# Substitutions in a minibinder against Porphyromonas levii Cas6

The target was the CRISPR-associated endoribonuclease Cas6 from Porphyromonas levii.

Target sequence: MPFDHQPALVGVIHKWLGDNNPWHGKSSFFSFSRLNGGVAIKEKNALLFEHGAHMFFSACDIEIIRTVLVNLRYDPQAFSGLVVSDVVIIEDPDLSDREIFYPASPILLKERGINGDTRHVIYTDTDASRCLTEKFQAKLVAAGFDDPSAAISFVPTEGFNQTQLVSYKKVKNKGSWCPIRIVGKAESKLLAWNSGLGNSTGIGFGAIK

Starting binder sequence: MTEEEREALYERYPNPVRYNPDGEDRRVVLEFEQFTDEEIREVVVEILQEGFARLLDEYFDEYDRRRRQ

Modelled complex:
Amino acid sequence: MPFDHQPALVGVIHKWLGDNNPWHGKSSFFSFSRLNGGVAIKEKNALLFEHGAHMFFSACDIEIIRTVLVNLRYDPQAFSGLVVSDVVIIEDPDLSDREIFYPASPILLKERGINGDTRHVIYTDTDASRCLTEKFQAKLVAAGFDDPSAAISFVPTEGFNQTQLVSYKKVKNKGSWCPIRIVGKAESKLLAWNSGLGNSTGIGFGAIK
Amino acid sequence: MTEEEREALYERYPNPVRYNPDGEDRRVVLEFEQFTDEEIREVVVEILQEGFARLLDEYFDEYDRRRRQ
């Protein structure tokens, strides 16, 4: 299996979302993690999942969860010989007192740059937390939540931070692996928990745990 | 495969689909196994599908019942 399994994983998730994805072209209200458990085989530029693999998928709308579970039951095979062997549906956590969260897939932030080009904002940029907060606020408003003081900041922590360049459909996106702090109402934090953060959560960015 | 091998797979995955019926559950955790043997994959698929039957009937029937009231 190649190191860059993102396109294959996106394909499987979208298969389980179904052909008539009613969420197509709308703000993504779901997110998913990277596939974990691989062991690198550097000589073959590949990952081996000899001891299994795991990930999660989260969504704000239970109908999205229902659709995925129904289609997963119909066809639980993923790619490269991977098959779903276990499914656990996790109860929504009480996030009232929780402020620190960790990315489970890289957080992508894109803005229009000074020259009109797409600027990829990473956790080391001075304006990264502002950009993250603005996108979060836009998602809160789109979902009908009223929490105008909600904010998110990157909290770089030695040994946890890195960037990752992810290729998808010949587009390269640079995302951030960096812990975050969310301040806001519990319902706002739960939106982040289920829908993810930043741009393009529907293609495997910005899931948090 | 032998019946012994088949039974071993069922013992390895005794309760493949789990949920909390009293909660609103919106995060799905998936575990995968990687198999090159198609016959093994087919049995694992069968085990998972059997586990789903109770979830889809019980979990979503209760959700739909609440919405009708």

All structures, and every gain, loss or lack of change in binding, were estimated by computation rather than measured.

(1) The first round combined R27->V and V29->L in the binder's strand. R27 lay against target F56, I90 and W193 and hydrogen-bonded to S58 and the backbones of W193 and I208, while V29 touched target I90. For this variant, predicted affinity stayed level with the starting design, which remained the parent. V27 lost the side-chain hydrogen bonds and L29 added contact with target V88. Both kept their backbone pairing, which may explain the tolerance.

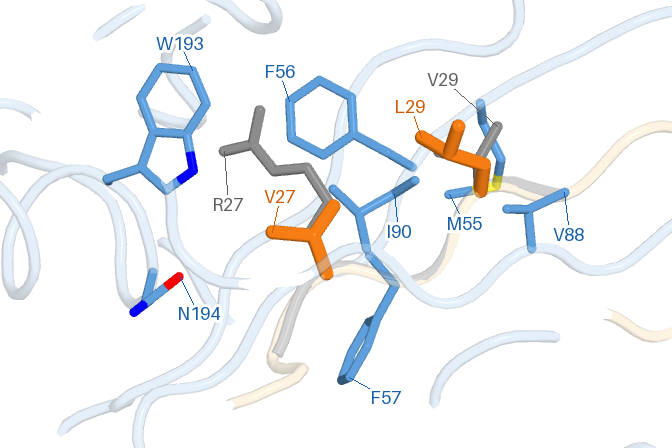
R27->V and V29->L near target F56, V88, I90 and W193, with old side chains gray, new ones orange and target residues blue. Throughout, dashed lines are the polar contacts of just the one model drawn; the text counts only contacts that most of the models share.

(2) N20->S replaced a loop residue hydrogen-bonded to target E91, and V29->Q replaced the valine resting on target I90. With both included, the binder was expected to track the parent closely. S20 only grazed target I89 and E91, whereas Q29 preserved the valine's contacts, suggesting that the loop hydrogen bond mattered little.

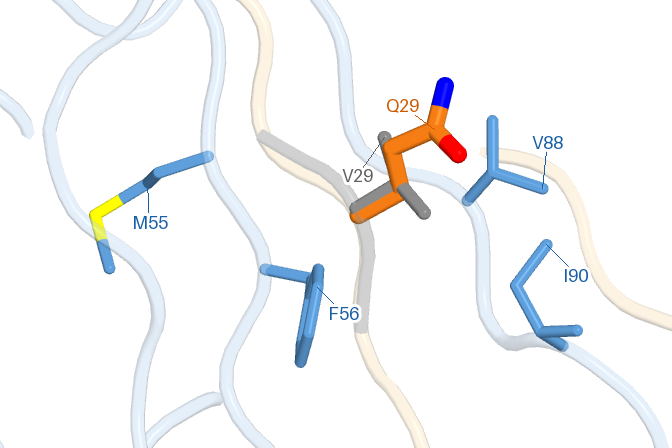
V29->Q near target F56, V88 and I90.

(3) E33->M altered a strand residue whose backbone paired with target V83. The calculations suggested unchanged binding. Methionine kept the pairing and reached target G52 and S85, but binder Q34 lost a hydrogen bond to target F49, so small gains and losses may have cancelled.

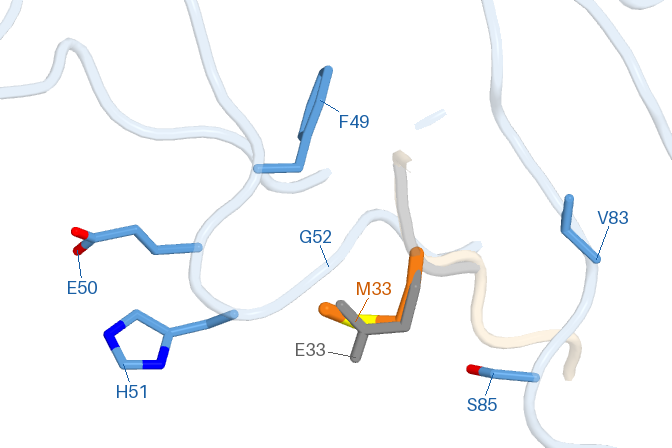
E33->M near target G52, V83 and S85.

(4) L55->F enlarged a residue of the binder's second helix that had no lasting contact with the target. Relative to the parent, it seemed to leave modelled complex formation unaffected. The ring reached target L69 and I89, but other binder residues already touched both, perhaps leaving little more nonpolar surface to bury.

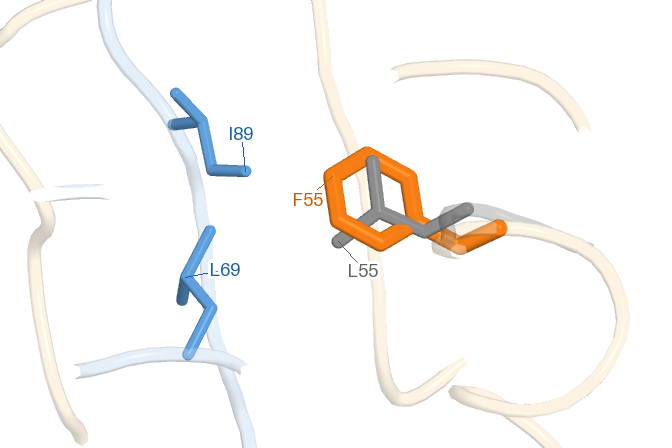
L55->F near target L69 and I89.

(5) F35->D and F60->L replaced two aromatic residues. F35, just beyond the strand, rested on target V83, and the helical F60 lay against target R66 and L69. The predicted effect was much weaker binding. D35 kept its backbone bond to target G81 but lost V83, and L60 no longer reached target L69. Loss of nonpolar packing, with a carboxylate replacing one ring, was the probable cause, although neither substitution was tested alone.

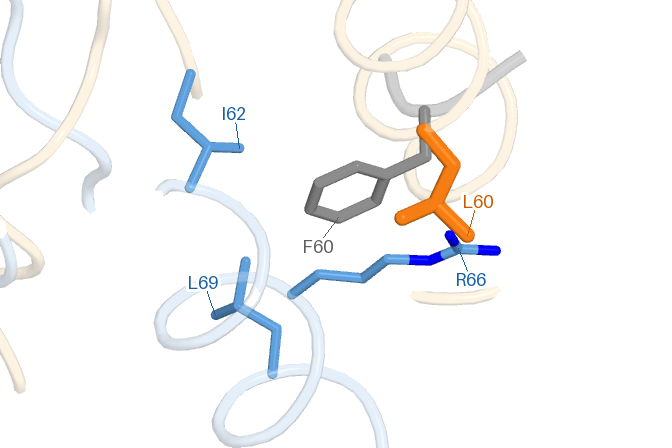
F60->L near target I62, R66 and L69.

(6) E33->K reversed the charge of the strand residue paired with target V83. Predicted affinity fell relative to the parent. Lysine kept the pairing and touched target S85, while packing shifted elsewhere, including loss of the contact between binder F32 and target W16. Since methionine had been tolerated, the positive charge may have been responsible, though the contacts showed no specific repulsion.

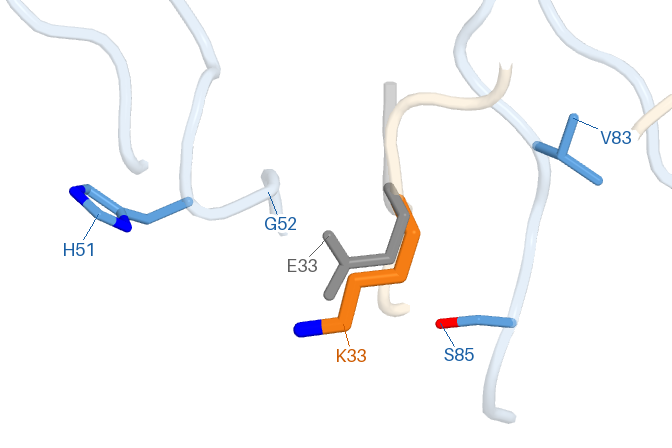
E33->K near target H51, G52, V83 and S85.

(7) R26->S shortened a loop residue that formed a salt bridge with target D92 and hydrogen bonds with the backbones of A59 and C60. With this substitution, the binder was expected to perform much like the parent. Serine kept the backbone bond to target A59 and hydrogen-bonded to D92 and N194, apparently exchanging one set of polar contacts for another of similar worth.

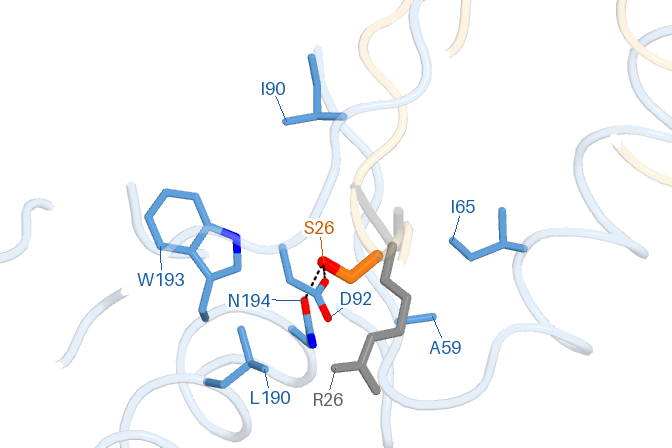
R26->S near target A59, D92 and N194.

(8) E33->N put a short, neutral amide at the position paired with target V83. The estimate pointed to unchanged binding. N33 retained the pairing and gained a hydrogen bond to target S85, while binder Q34 and F35 each gave up a contact. As with methionine, the result implied that the negative charge was dispensable.

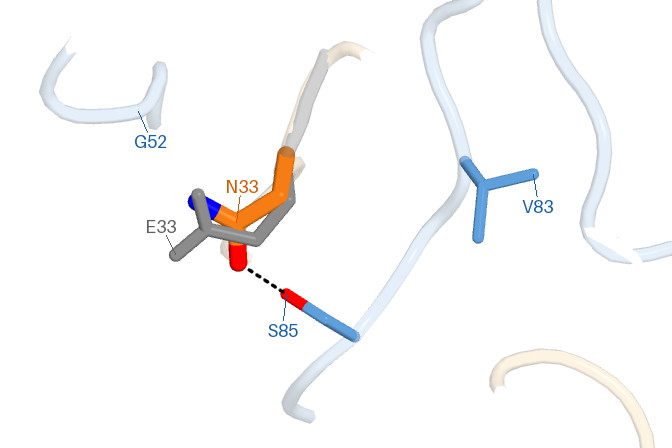
E33->N near target G52, V83 and S85.

(9) V44->Q replaced a helix residue seated against target V83 and S85. Relative to the parent, it appeared to disfavor complex formation in the model. Glutamine kept only the S85 contact, and binder R41 shifted from target G81 to V83. Position 44 had also lost V83 in neutral rounds, so the cost more plausibly came from fitting a longer, polar side chain into a site suited to valine.

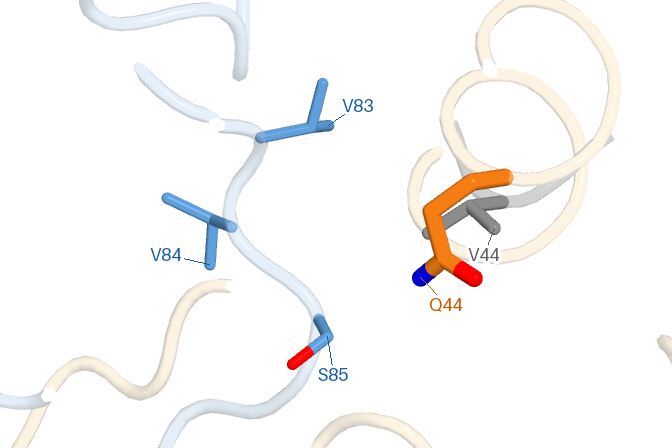
V44->Q near target V83, V84 and S85.

(10) R18->K and D25->V both fell in the loop preceding the strand. R18 formed a salt bridge with target D86, and D25 lay against target I89, I90 and E91. The computed effect was stronger binding, and this variant became the parent. K18 kept the salt bridge and backbone bonds and added contact with target V88, while V25 touched target I62 and I89. Nearby, binder R26 lost its salt bridge to target D92. Replacing a carboxylate beside nonpolar residues and a glutamate plausibly helped, as might the lysine's packing, but the two contributions could not be separated.

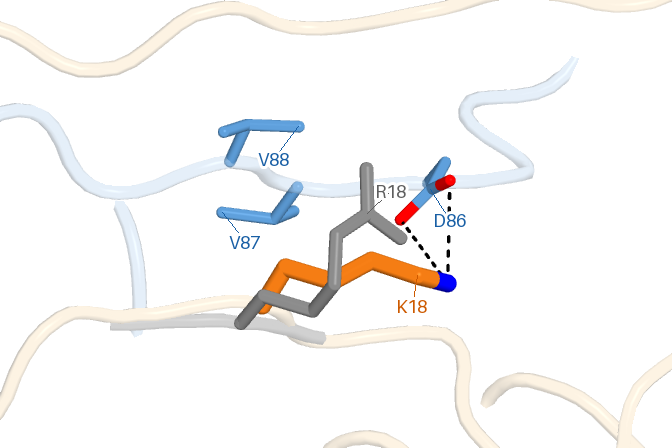
R18->K near target D86, V87 and V88.

(11) E31->K changed a strand residue that paired with the backbones of target S85 and D86 while holding its negative charge near D86. Predicted affinity stayed level with that of the new parent. Lysine turned the like-charge approach into a salt bridge. The lack of benefit might reflect screening by water, or the fact that binder K18 already engaged that aspartate.

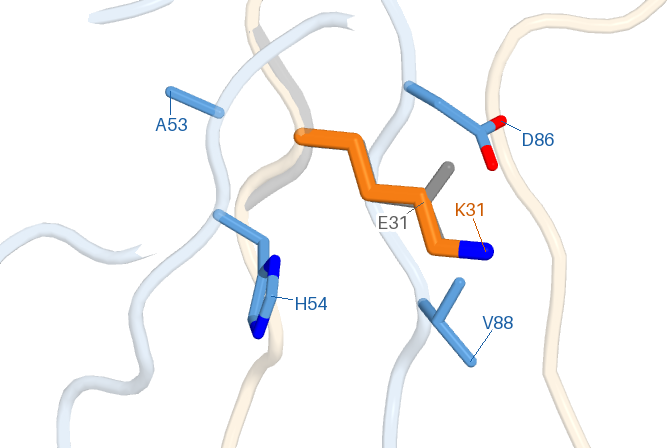
E31->K near target H54, D86 and V88.

(12) R41->S and V45->M were made together in the second helix, where R41 touched target G81 and V83, and V45 touched target P76, Q77 and V83. With this pair included, the binder was expected to underperform the parent. S41 made no persistent contact, and M45 retained only target P76 and Q77. Reduced packing around target V83 was a plausible cause, to which either substitution could have contributed.

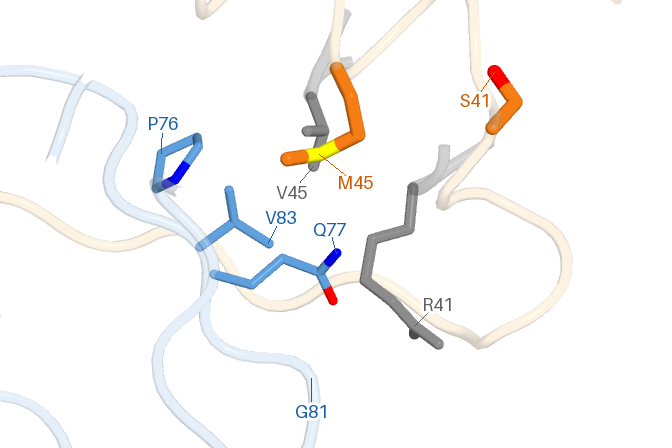
R41->S and V45->M near target P76, Q77, G81 and V83.

(13) R26->K was combined with E31->N. In this parent, R26 bonded to the backbones of target A59 and C60 and touched D92 and N194, while E31 sat near target D86. The calculations indicated unchanged binding. K26 restored the salt bridge with target D92 but lost the hydrogen bond to C60, and N31 hydrogen-bonded to target D86. Again, better charge matching seemed insufficient to bring a net gain.

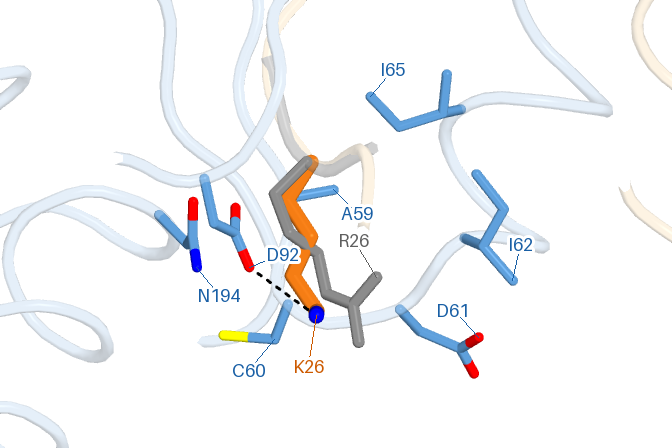
R26->K near target A59, C60, D92 and N194.

(14) R26->S was tried again, now in the parent carrying K18 and V25, where the arginine contacted target A59, C60, D92 and N194. Relative to that parent, it seemed to favor modelled complex formation, and it was carried forward. Serine kept the bond to target A59, hydrogen-bonded to D92 through both backbone and side chain, and touched N194. Unlike in round 7, there was no salt bridge to surrender, which may explain the different outcome. Serine's short side chain may also have engaged the aspartate at less cost in flexibility than lysine's.

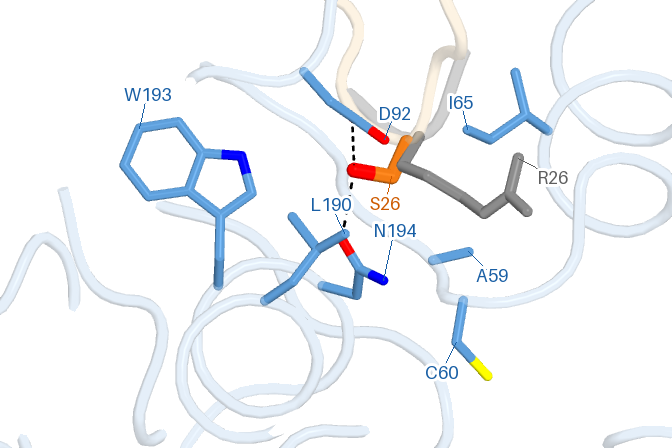
R26->S near target A59, C60, D92 and N194.

(15) N20->S and V29->I revisited the residues that hydrogen-bonded to target E91 and rested on target I90, respectively. Binding was predicted to be neither stronger nor weaker, and the parent was retained. Both new residues preserved those contacts, while binder V25 regained target I62 and binder R27 lost its packing against target I90. As with leucine and glutamine, backbone pairing appeared to matter more at position 29 than side-chain identity.

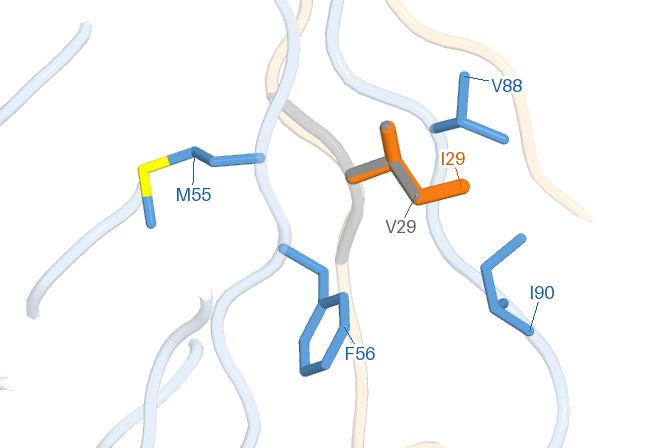
V29->I near target F56, V88 and I90.

The best design overall came from round 14 and carried R18->K, D25->V and R26->S. Its predicted binding was far better than that of the starting design, and its interface was modelled with confidence.

Final binder sequence: MTEEEREALYERYPNPVKYNPDGEVSRVVLEFEQFTDEEIREVVVEILQEGFARLLDEYFDEYDRRRRQ

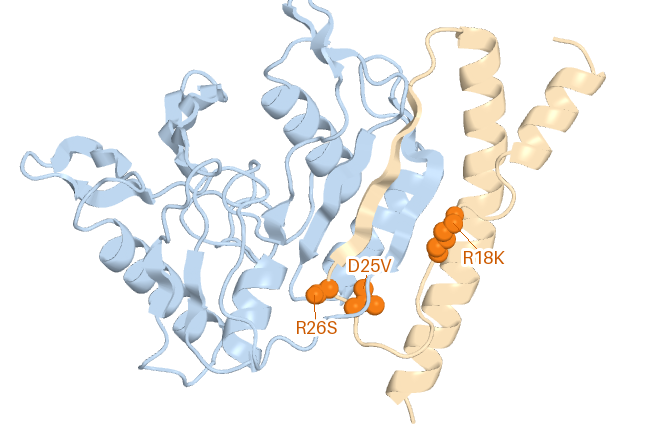
The whole final complex, with the target pale blue, the binder pale orange and the side chains changed by R18->K, D25->V and R26->S as orange spheres.

Taken together, the predictions favored a binder whose strand, residues 27 to 34, paired through its backbone with target A53 to F57 on one side and V83 to I90 on the other. Binder V28, L30 and F32 supplied nonpolar packing there, as did F52 and L56 in the helix, although none of these was varied. In the preceding loop, the preferred combination was lysine at 18 beside target D86, valine at 25 against target I89 and, with those present, serine at 26 hydrogen-bonded to target D92.

The predictions also favored retaining the binder's aromatic pair F35 and F60, a compact nonpolar residue at 44, and the long R41 with the small V45 over target V83. Changes to avoid were those that thinned this packing or made it polar, along with lysine at 33. Binder positions 20, 27, 29, 31 and 55 tolerated the alternatives tried, but extra contacts or a new salt bridge there brought no predicted gain in affinity.